# Shaping a nanobody interface on a PLAT domain

The starting design was a nanobody set against the strands and neighbouring loops of the PLAT domain of human pancreatic lipase-related protein 2. All structures and outcomes here were predicted, and none was checked by experiment.

Target: WRYKISVTLSGKEKVNGYIRIALYGSNENSKQYEIFKGSLKPDASHTCAIDVDFNVGKIQKVKFLWNKRGINLSEPKLGASQITVQSGEDGTEYNFCSSDTVEENVLQSLYPC

Starting nanobody: QVQLQESGGGLVQPGGSLRLSCAASGFTISSIDMYWVRQAPEKGLEWVSTITRKGGRIYYKDSVKGRFTVSRDNAKNTLYLQMNSLKPEDAAQYYCAKDSNDWEDFWYNEKSRGQGTQVTVSS

Modelled complex:
């Protein structure tokens, strides 16, 4: 089952790092997937397709994690302001929102909006 | 010893109202995201609403928006769901649940929710 995922970042400064998400569905939850590795810029969007071994069902929430690569003296905070998920099977589009920014390695939950 | 106890369910007619309560012990209810979920007979768990920790941002499933209201009383460590304009499709066992701080989904973890309270809507 292919899912097309778009992540819009939030925060105040760019940082080199990576982002991971997992889908939480009515049937089953996905594992974590790395969506992007590189320059994590506030207000930028990153799109990735993932292949899950099963149908997660109706997607009820998403969890988001980011980590830095290298040394950042500023201790930056980033978040995902919006995550859009489109199911490749039926084209259903889901939107998840948050207004939080967090330090690296702090798990963030996003809810339907 | 985290515990959640739901109450306030019952039988109402269509268009009626109920107020559900969720008493929490073993943790501070404002320190973590809290959910209302429901399960109708022969169906899976369905998310109804979320109130986030601290500032208490509130999110609703579209079909209940404008009819249901979540609130939190931190002094009583209690979560509430005010349900107005009830419809037959709202009939379900209602649970409150707490989030987890890891990748594990709490909706499928019975330790993260209470025993539930039944809401029945019939004419």
């Amino acid at each position: 089952w292919r899912y097309k995922i778009s992540v819009t970042l939030s925060g105040k400064e760019k940082v080199n790092g990576y982002i991971r998400i997992a889908l939480y569905g009515s049937n089953e939850n996905s594992k974590q997937y790395e969506i992007f590795k590189g320059s994590l810029k506030p207000d930028a969007s990153h799109t990735c397709a993932i292949d899950v071994d099963f149908n997660v069902g109706k997607i009820q929430k998403v969890k988001f994690l980011w980590n830095k690569r290298g040394i950042n003296l500023s201790e930056p905070k980033l978040g995902a302001s919006q995550i859009t998920v489109q199911s490749g099977e039926d084209g259903t589009e889901y939107n998840f929102c948050s207004s939080d920014t967090v330090e690296e390695n702090v798990l963030q939950s996003l809810y339907p909006c | 010893q985290v515990q959640l106890q739901e109450s306030g369910g019952g039988l109402v007619q269509p268009g009626g109202s109920l107020r559900l309560s969720c008493a929490a012990s073993g943790f501070t209810i404002s320190s973590i995201d809290m959910y209302w979920v429901r399960q109708a007979p022969e169906k899976g768990l369905e998310w109804v609403s979320t109130i986030t920790r601290k500032g208490g941002r509130i999110y609703y499933k579209d079909s209940v928006k404008g009819r249901f209201t979540v609130s939190r009383d931190n002094a009583k460590n209690t979560l509430y769901l005010q349900m107005n304009s009830l419809k037959p499709e709202d009939a379900a066992q209602y649970y409150c649940a707490k989030d987890s701080n890891d990748w594990e989904d709490f909706w499928y973890n019975e330790k993260s929710r209470g025993q539930g309270t039944q809401v029945t809507v019939s004419s």

Numbering runs sequentially along each chain, without an antibody scheme. The binder's CDR1 and CDR2 gathered around target Y111. In CDR3, D99 formed salt bridges with target K61 and K63, while W103 lay against a broad patch including target I21, A22, L65 and L107.

## Round 1: Y35R

Binder Y35, in CDR1, packed against target Y111 and hydrogen-bonded to it. With arginine there, the design ranked lower than the start and could not be placed reliably. Arginine probably lost the ring packing while bringing positive charge near target K61.

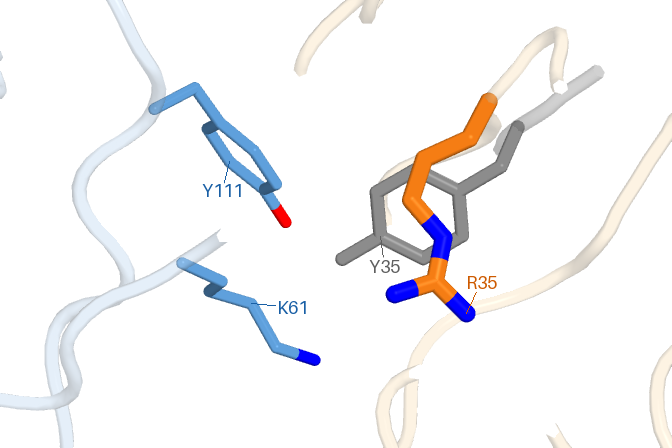
Y35R near target K61 and Y111, with the old side chain gray, the new one orange and target residues blue. Throughout, dashed lines are the polar contacts of just the one model drawn; the text follows the consensus of the predictions, so the two can differ.

## Round 2: Y59M

Binder Y59, in CDR2, also leaned on target Y111. Predicted binding was stronger with methionine, and this became the best design so far. M59 kept the Y111 contact, binder R53 gained a salt bridge to target D100, and binder K61 no longer sat near the like-charged target K58. A flexible side chain may have let the surfaces settle together better.

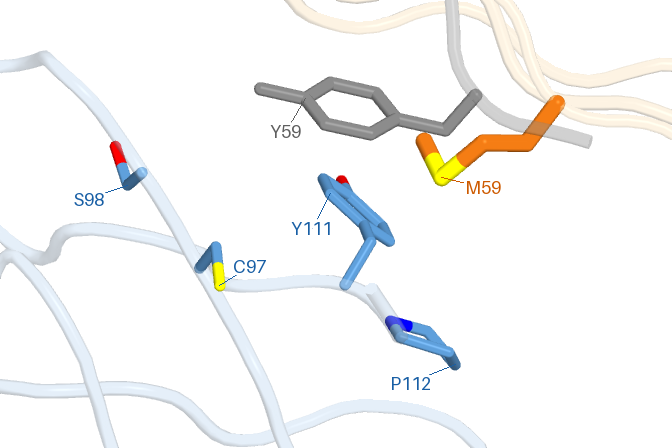
Y59M beside target Y111 and P112.

## Round 3: W103F

Binder W103 covered target R20, I21, A22, Q32, K63, L65 and L107. Phenylalanine scored about level and was not kept. It lost R20 and I21 but held the rest, plus the backbone hydrogen bond to target Y24, suggesting that a smaller ring sufficed.

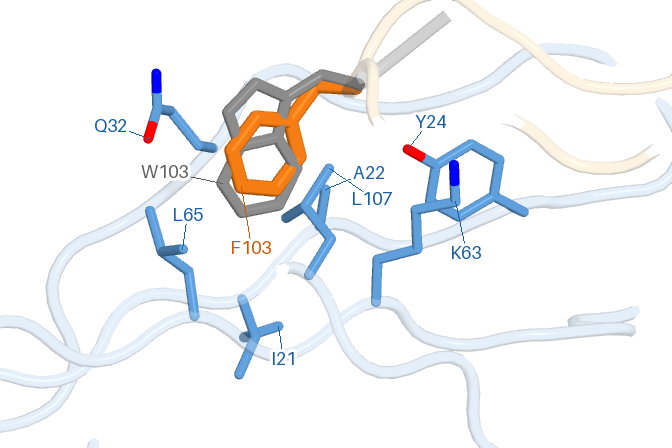
W103F among target A22, K63, L65 and L107.

## Round 4: S100W+W103F

The same substitution at W103 was paired with tryptophan at binder S100, whose backbone bonded to target K63. The pair scored far below the best design so far, with no dependable pose. Since W103F alone was neutral, suspicion fell on S100W in this particular combination.

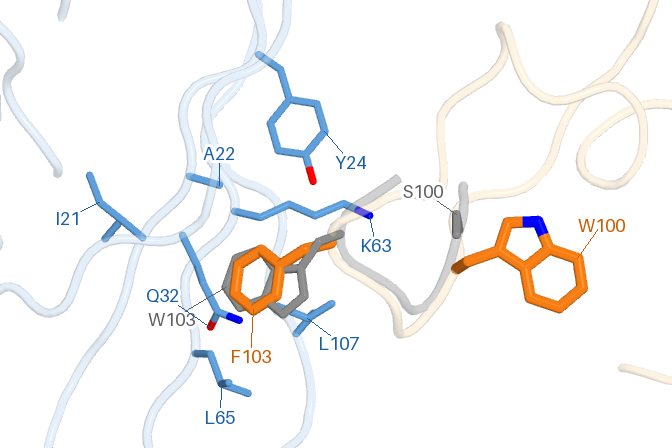
S100W+W103F with target Y24, K63, L65 and L107.

## Round 5: R53Y

Tyrosine replaced binder R53, the CDR2 residue paired with target D100. Predicted binding was much weaker, and the docking became uncertain. Losing the salt bridge was a likely cause.

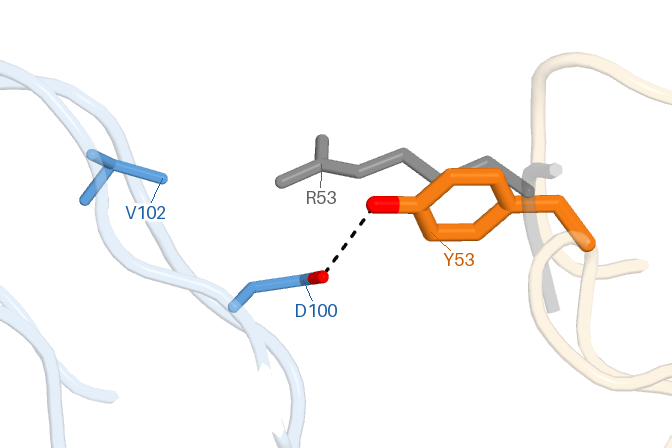
R53Y near target D100 and V102.

## Round 6: D33E

Binder D33, in CDR1, touched and hydrogen-bonded to target Y111. Lengthening it to glutamate was expected to reduce affinity. No convincing pose emerged, but with charge unchanged, the extra reach presumably disturbed the fit.

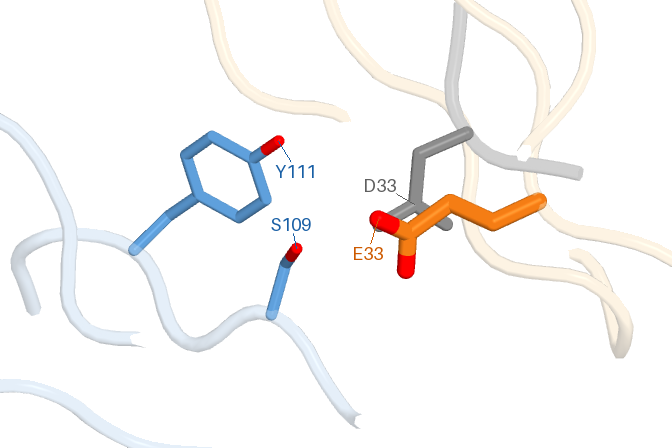
D33E beside target S109 and Y111.

## Round 7: D105S+Y108R

In CDR3, binder D105 touched and hydrogen-bonded to target N29, while Y108 only grazed target G25 and S26. The double substitution ranked higher and was carried forward. S105 kept the bond to N29, and R108 bonded to N29 and the backbone of G25 and S26. Arginine's several hydrogen-bond donors plausibly suited this loop, though neither substitution was tested alone.

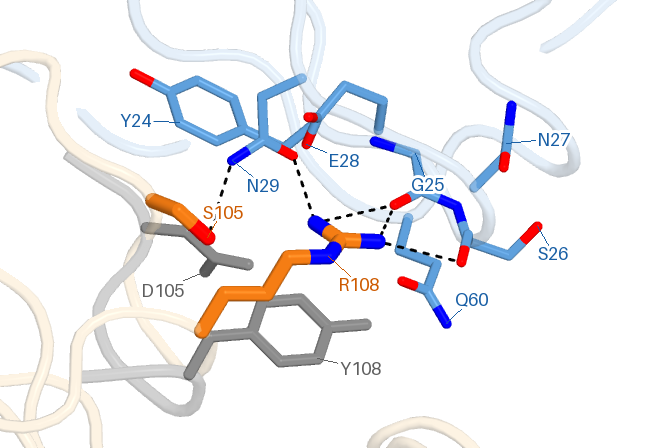
D105S+Y108R along target G25, S26, N27, E28 and N29.

## Round 8: T52M

Binder T52, in CDR2, rested against target Y111. Methionine was expected to enhance affinity, and it joined the best design so far. M52 spanned target Q60, Y111 and P112, and the pose shifted. Binder D33 gained a salt bridge to target K61, and binder T50 traded Y111 for a hydrogen bond to target Q60. Binder Y35 also left Y111. The gain may have come from both the longer nonpolar chain and the new seating.

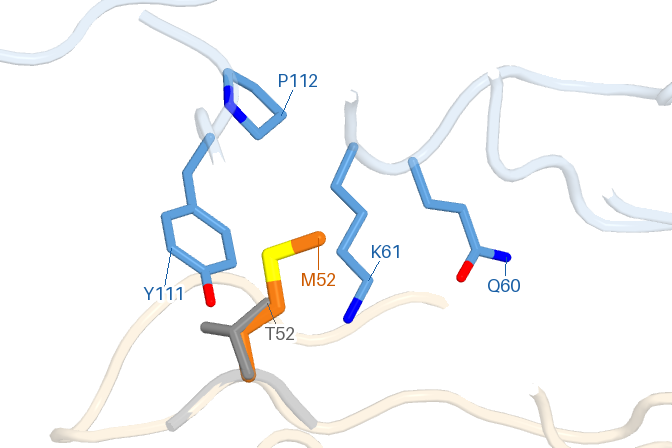
T52M with target Q60, K61, Y111 and P112, the old binder laid onto the new pose.

## Round 9: R57V+S100E

Binder R57, in CDR2, lay against target P112, and binder S100 bonded through its backbone to target K63. Predicted binding hardly changed, and the pair was set aside. Both contacts survived, probably because neither required a particular side chain.

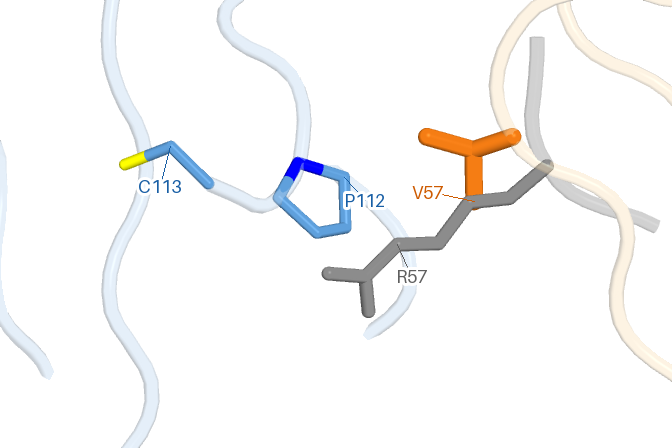
R57V beside target P112 and C113.

## Round 10: D102M

Binder D102, in CDR3, made another backbone hydrogen bond to target K63. Methionine scored below the best design so far. That bond remained, and binder K54 even gained a salt bridge to target D100, so the contacts did not explain the decline.

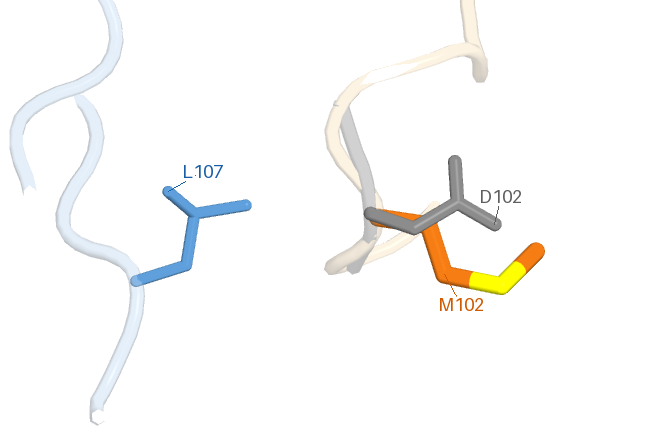
D102M near target L107.

## Round 11: M59Y

Binder M59 now touched target Q60. Restoring the starting tyrosine was expected to reduce affinity sharply, and left the pose unresolved. The rigid ring may have fitted the shifted interface even less well than the original one.

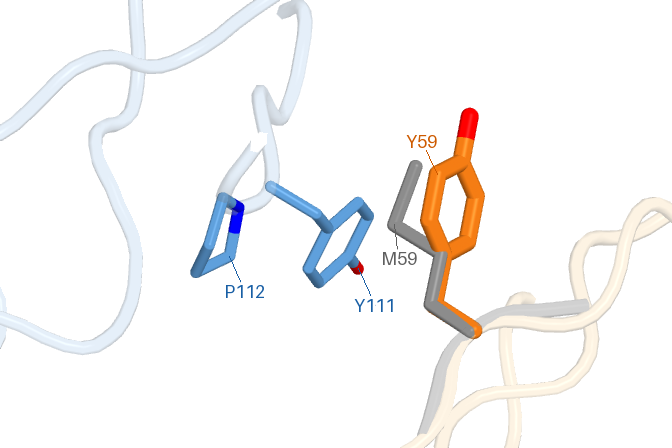
M59Y with target Y111 and P112, the old binder laid onto the new pose.

## Round 12: R57Y

Tyrosine took the place of binder R57 against target P112. The variant ranked about the same and was not adopted. Y57 still met P112. Binder M52 lost target Q60 and P112, perhaps offset by new contacts from binder M59 to target K58 and binder W103 to target Q32.

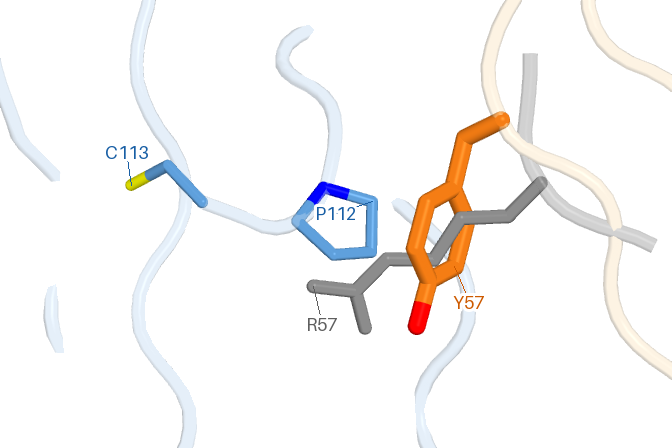
R57Y beside target P112 and C113.

## Round 13: W103E

Binder W103, spread over the patch around target A22 and L65, became glutamate. The design ranked far lower and had no trustworthy placement. A small charged group was probably a poor substitute for a ring on this largely nonpolar surface.

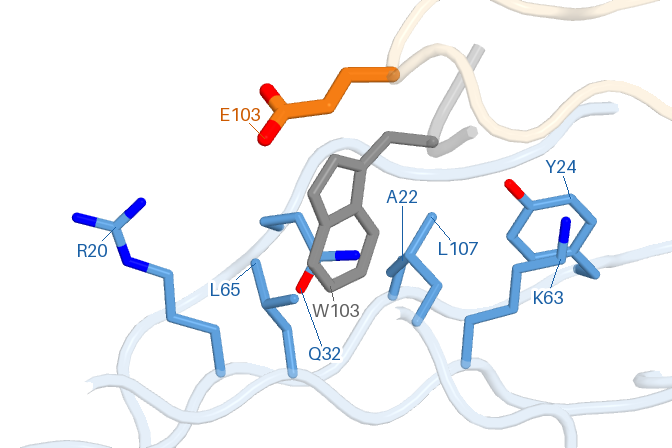
W103E among target R20, A22, K63, L65 and L107.

## Round 14: D33V

Binder D33 by now held target K61 by a salt bridge and target Y111 by a hydrogen bond. With valine, predicted binding was far weaker. No clear pose was found, plausibly because valine's side chain can make neither polar interaction.

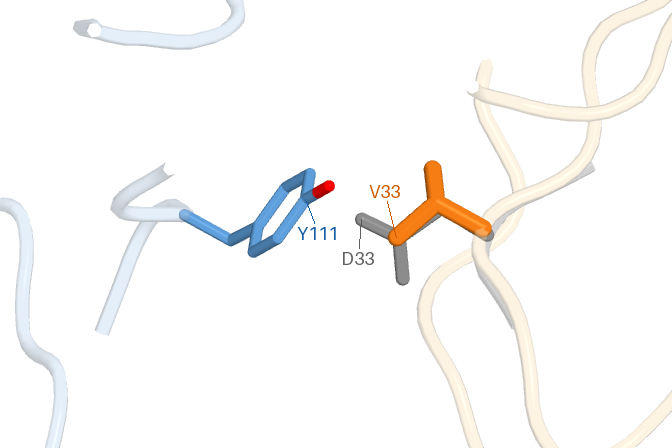
D33V near target Y111, the old binder laid onto the new pose.

## Round 15: R57F

Binder R57, on target P112, was changed to phenylalanine. The ranking was essentially unmoved, so arginine stayed. F57 touched P112 as valine and tyrosine had, suggesting that positive charge was dispensable here.

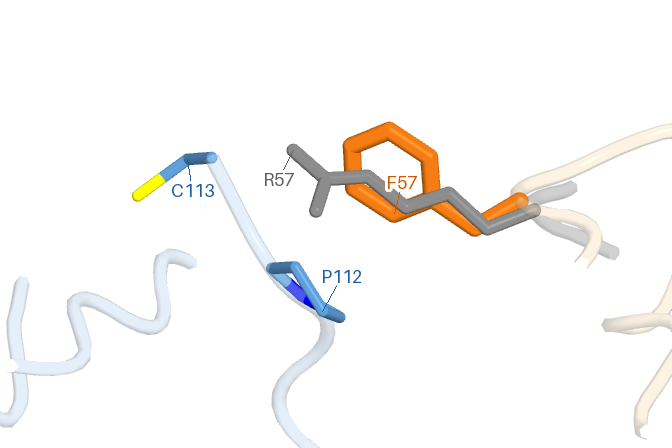
R57F beside target P112 and C113.

## Round 16: S100W+F106T

Binder S100 offered its backbone to target K63, and binder F106 covered target Y24 and G25. The pair scored on a par with the best design so far and was not retained. W100 preserved the backbone bond, while T106 kept Y24 and hydrogen-bonded to target N29. Set beside round 4, this suggested that tolerance of tryptophan at position 100 depended on the surrounding sequence.

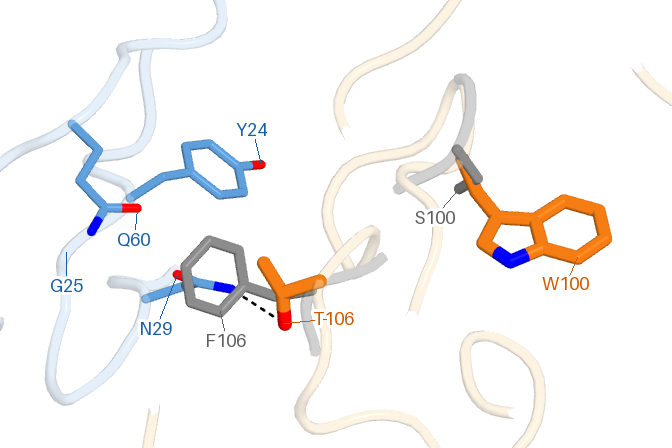
S100W+F106T with target Y24, G25, N29 and Q60.

## Round 17: D33E+R108N

Binder D33 linked target K61 and Y111, while binder R108 now bonded to the backbone of target N27 and paired with target E28. Together the substitutions ranked lower. E33 kept the K61 salt bridge but lost Y111, and N108 bonded only to target N29. Either loss could have contributed, although D33E had already been unfavorable alone.

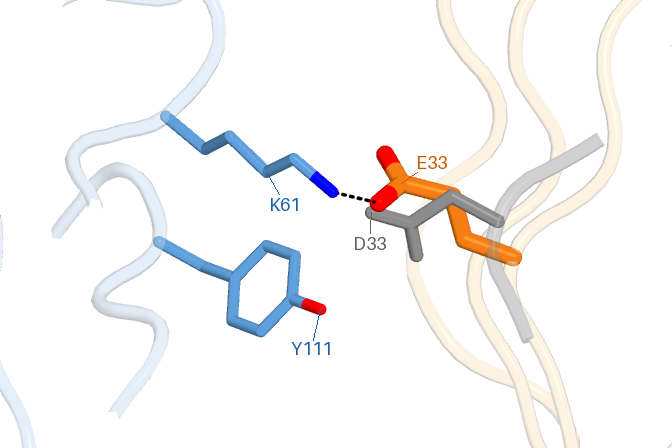
D33E with target K61 and Y111.

## Round 18: W103F

Binder W103 still occupied its original patch when phenylalanine was tried in the shifted pose. Expected affinity was again similar, and tryptophan remained. F103 kept all the packing partners except target R20 and added a backbone bond to target N29, so either aromatic ring appeared adequate.

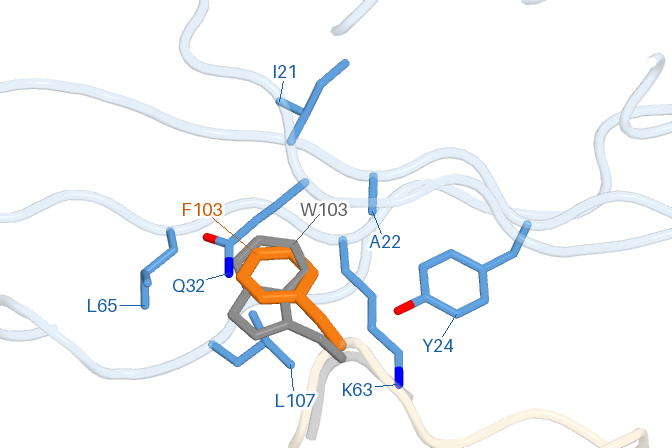
W103F among target I21, A22, Y24, L65 and L107.

## Round 19: M59Y+R108L

Binder M59 sat against target Q60, and binder R108 engaged target N27 and E28. Replacing both gave a design that scored far below the best design so far and lacked a credible pose. Leucine cannot reproduce arginine's polar contacts, but M59Y alone had caused a large drop, so leucine's share was unknown.

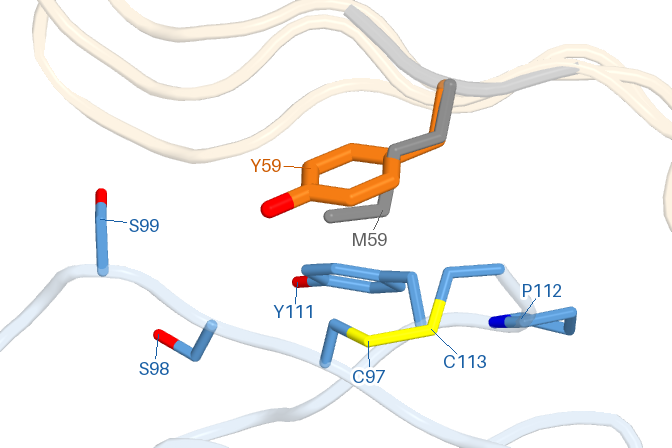
M59Y near target S99, Y111 and P112, the old binder laid onto the new pose.

## The final design and what the predictions favored

The design from round 8, carrying T52M+Y59M+D105S+Y108R, was the best overall. It ranked far higher than the start, with a moderately confident predicted interface.

Final nanobody: QVQLQESGGGLVQPGGSLRLSCAASGFTISSIDMYWVRQAPEKGLEWVSTIMRKGGRIMYKDSVKGRFTVSRDNAKNTLYLQMNSLKPEDAAQYYCAKDSNDWESFWRNEKSRGQGTQVTVSS

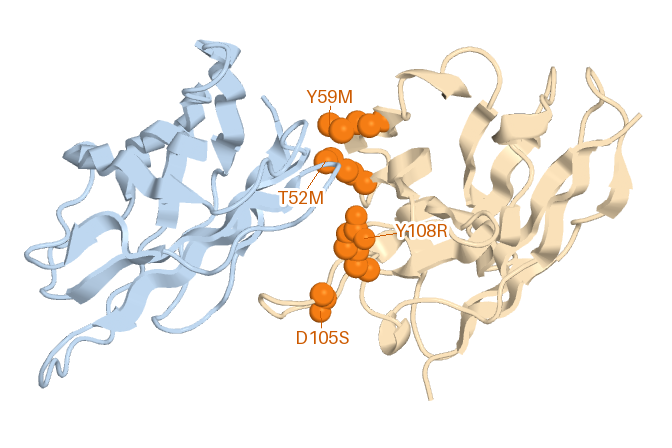
The final complex, with the target pale blue, the binder pale orange and side chains that differ from the start as orange spheres.

The predictions favored an aromatic ring at binder position 103, tryptophan or phenylalanine, over target A22, L65 and L107. Target K61 and K63 were met by binder aspartates 33 and 99 and the CDR3 backbone, although D99 was never varied. Around target Q60, Y111 and P112, flexible methionines at binder 52 and 59 were preferred. Along the target loop from S26 to N29, binder R108 was favored in combination with S105. Binder Y35 and R53 each outranked the one alternative tried, whereas position 57 accepted varied side chains.

The predictions argued against glutamate at binder 103, a longer or nonpolar side chain at 33, tyrosine at 53 or 59, arginine at 35, methionine at 102, and the pairing S100W+W103F.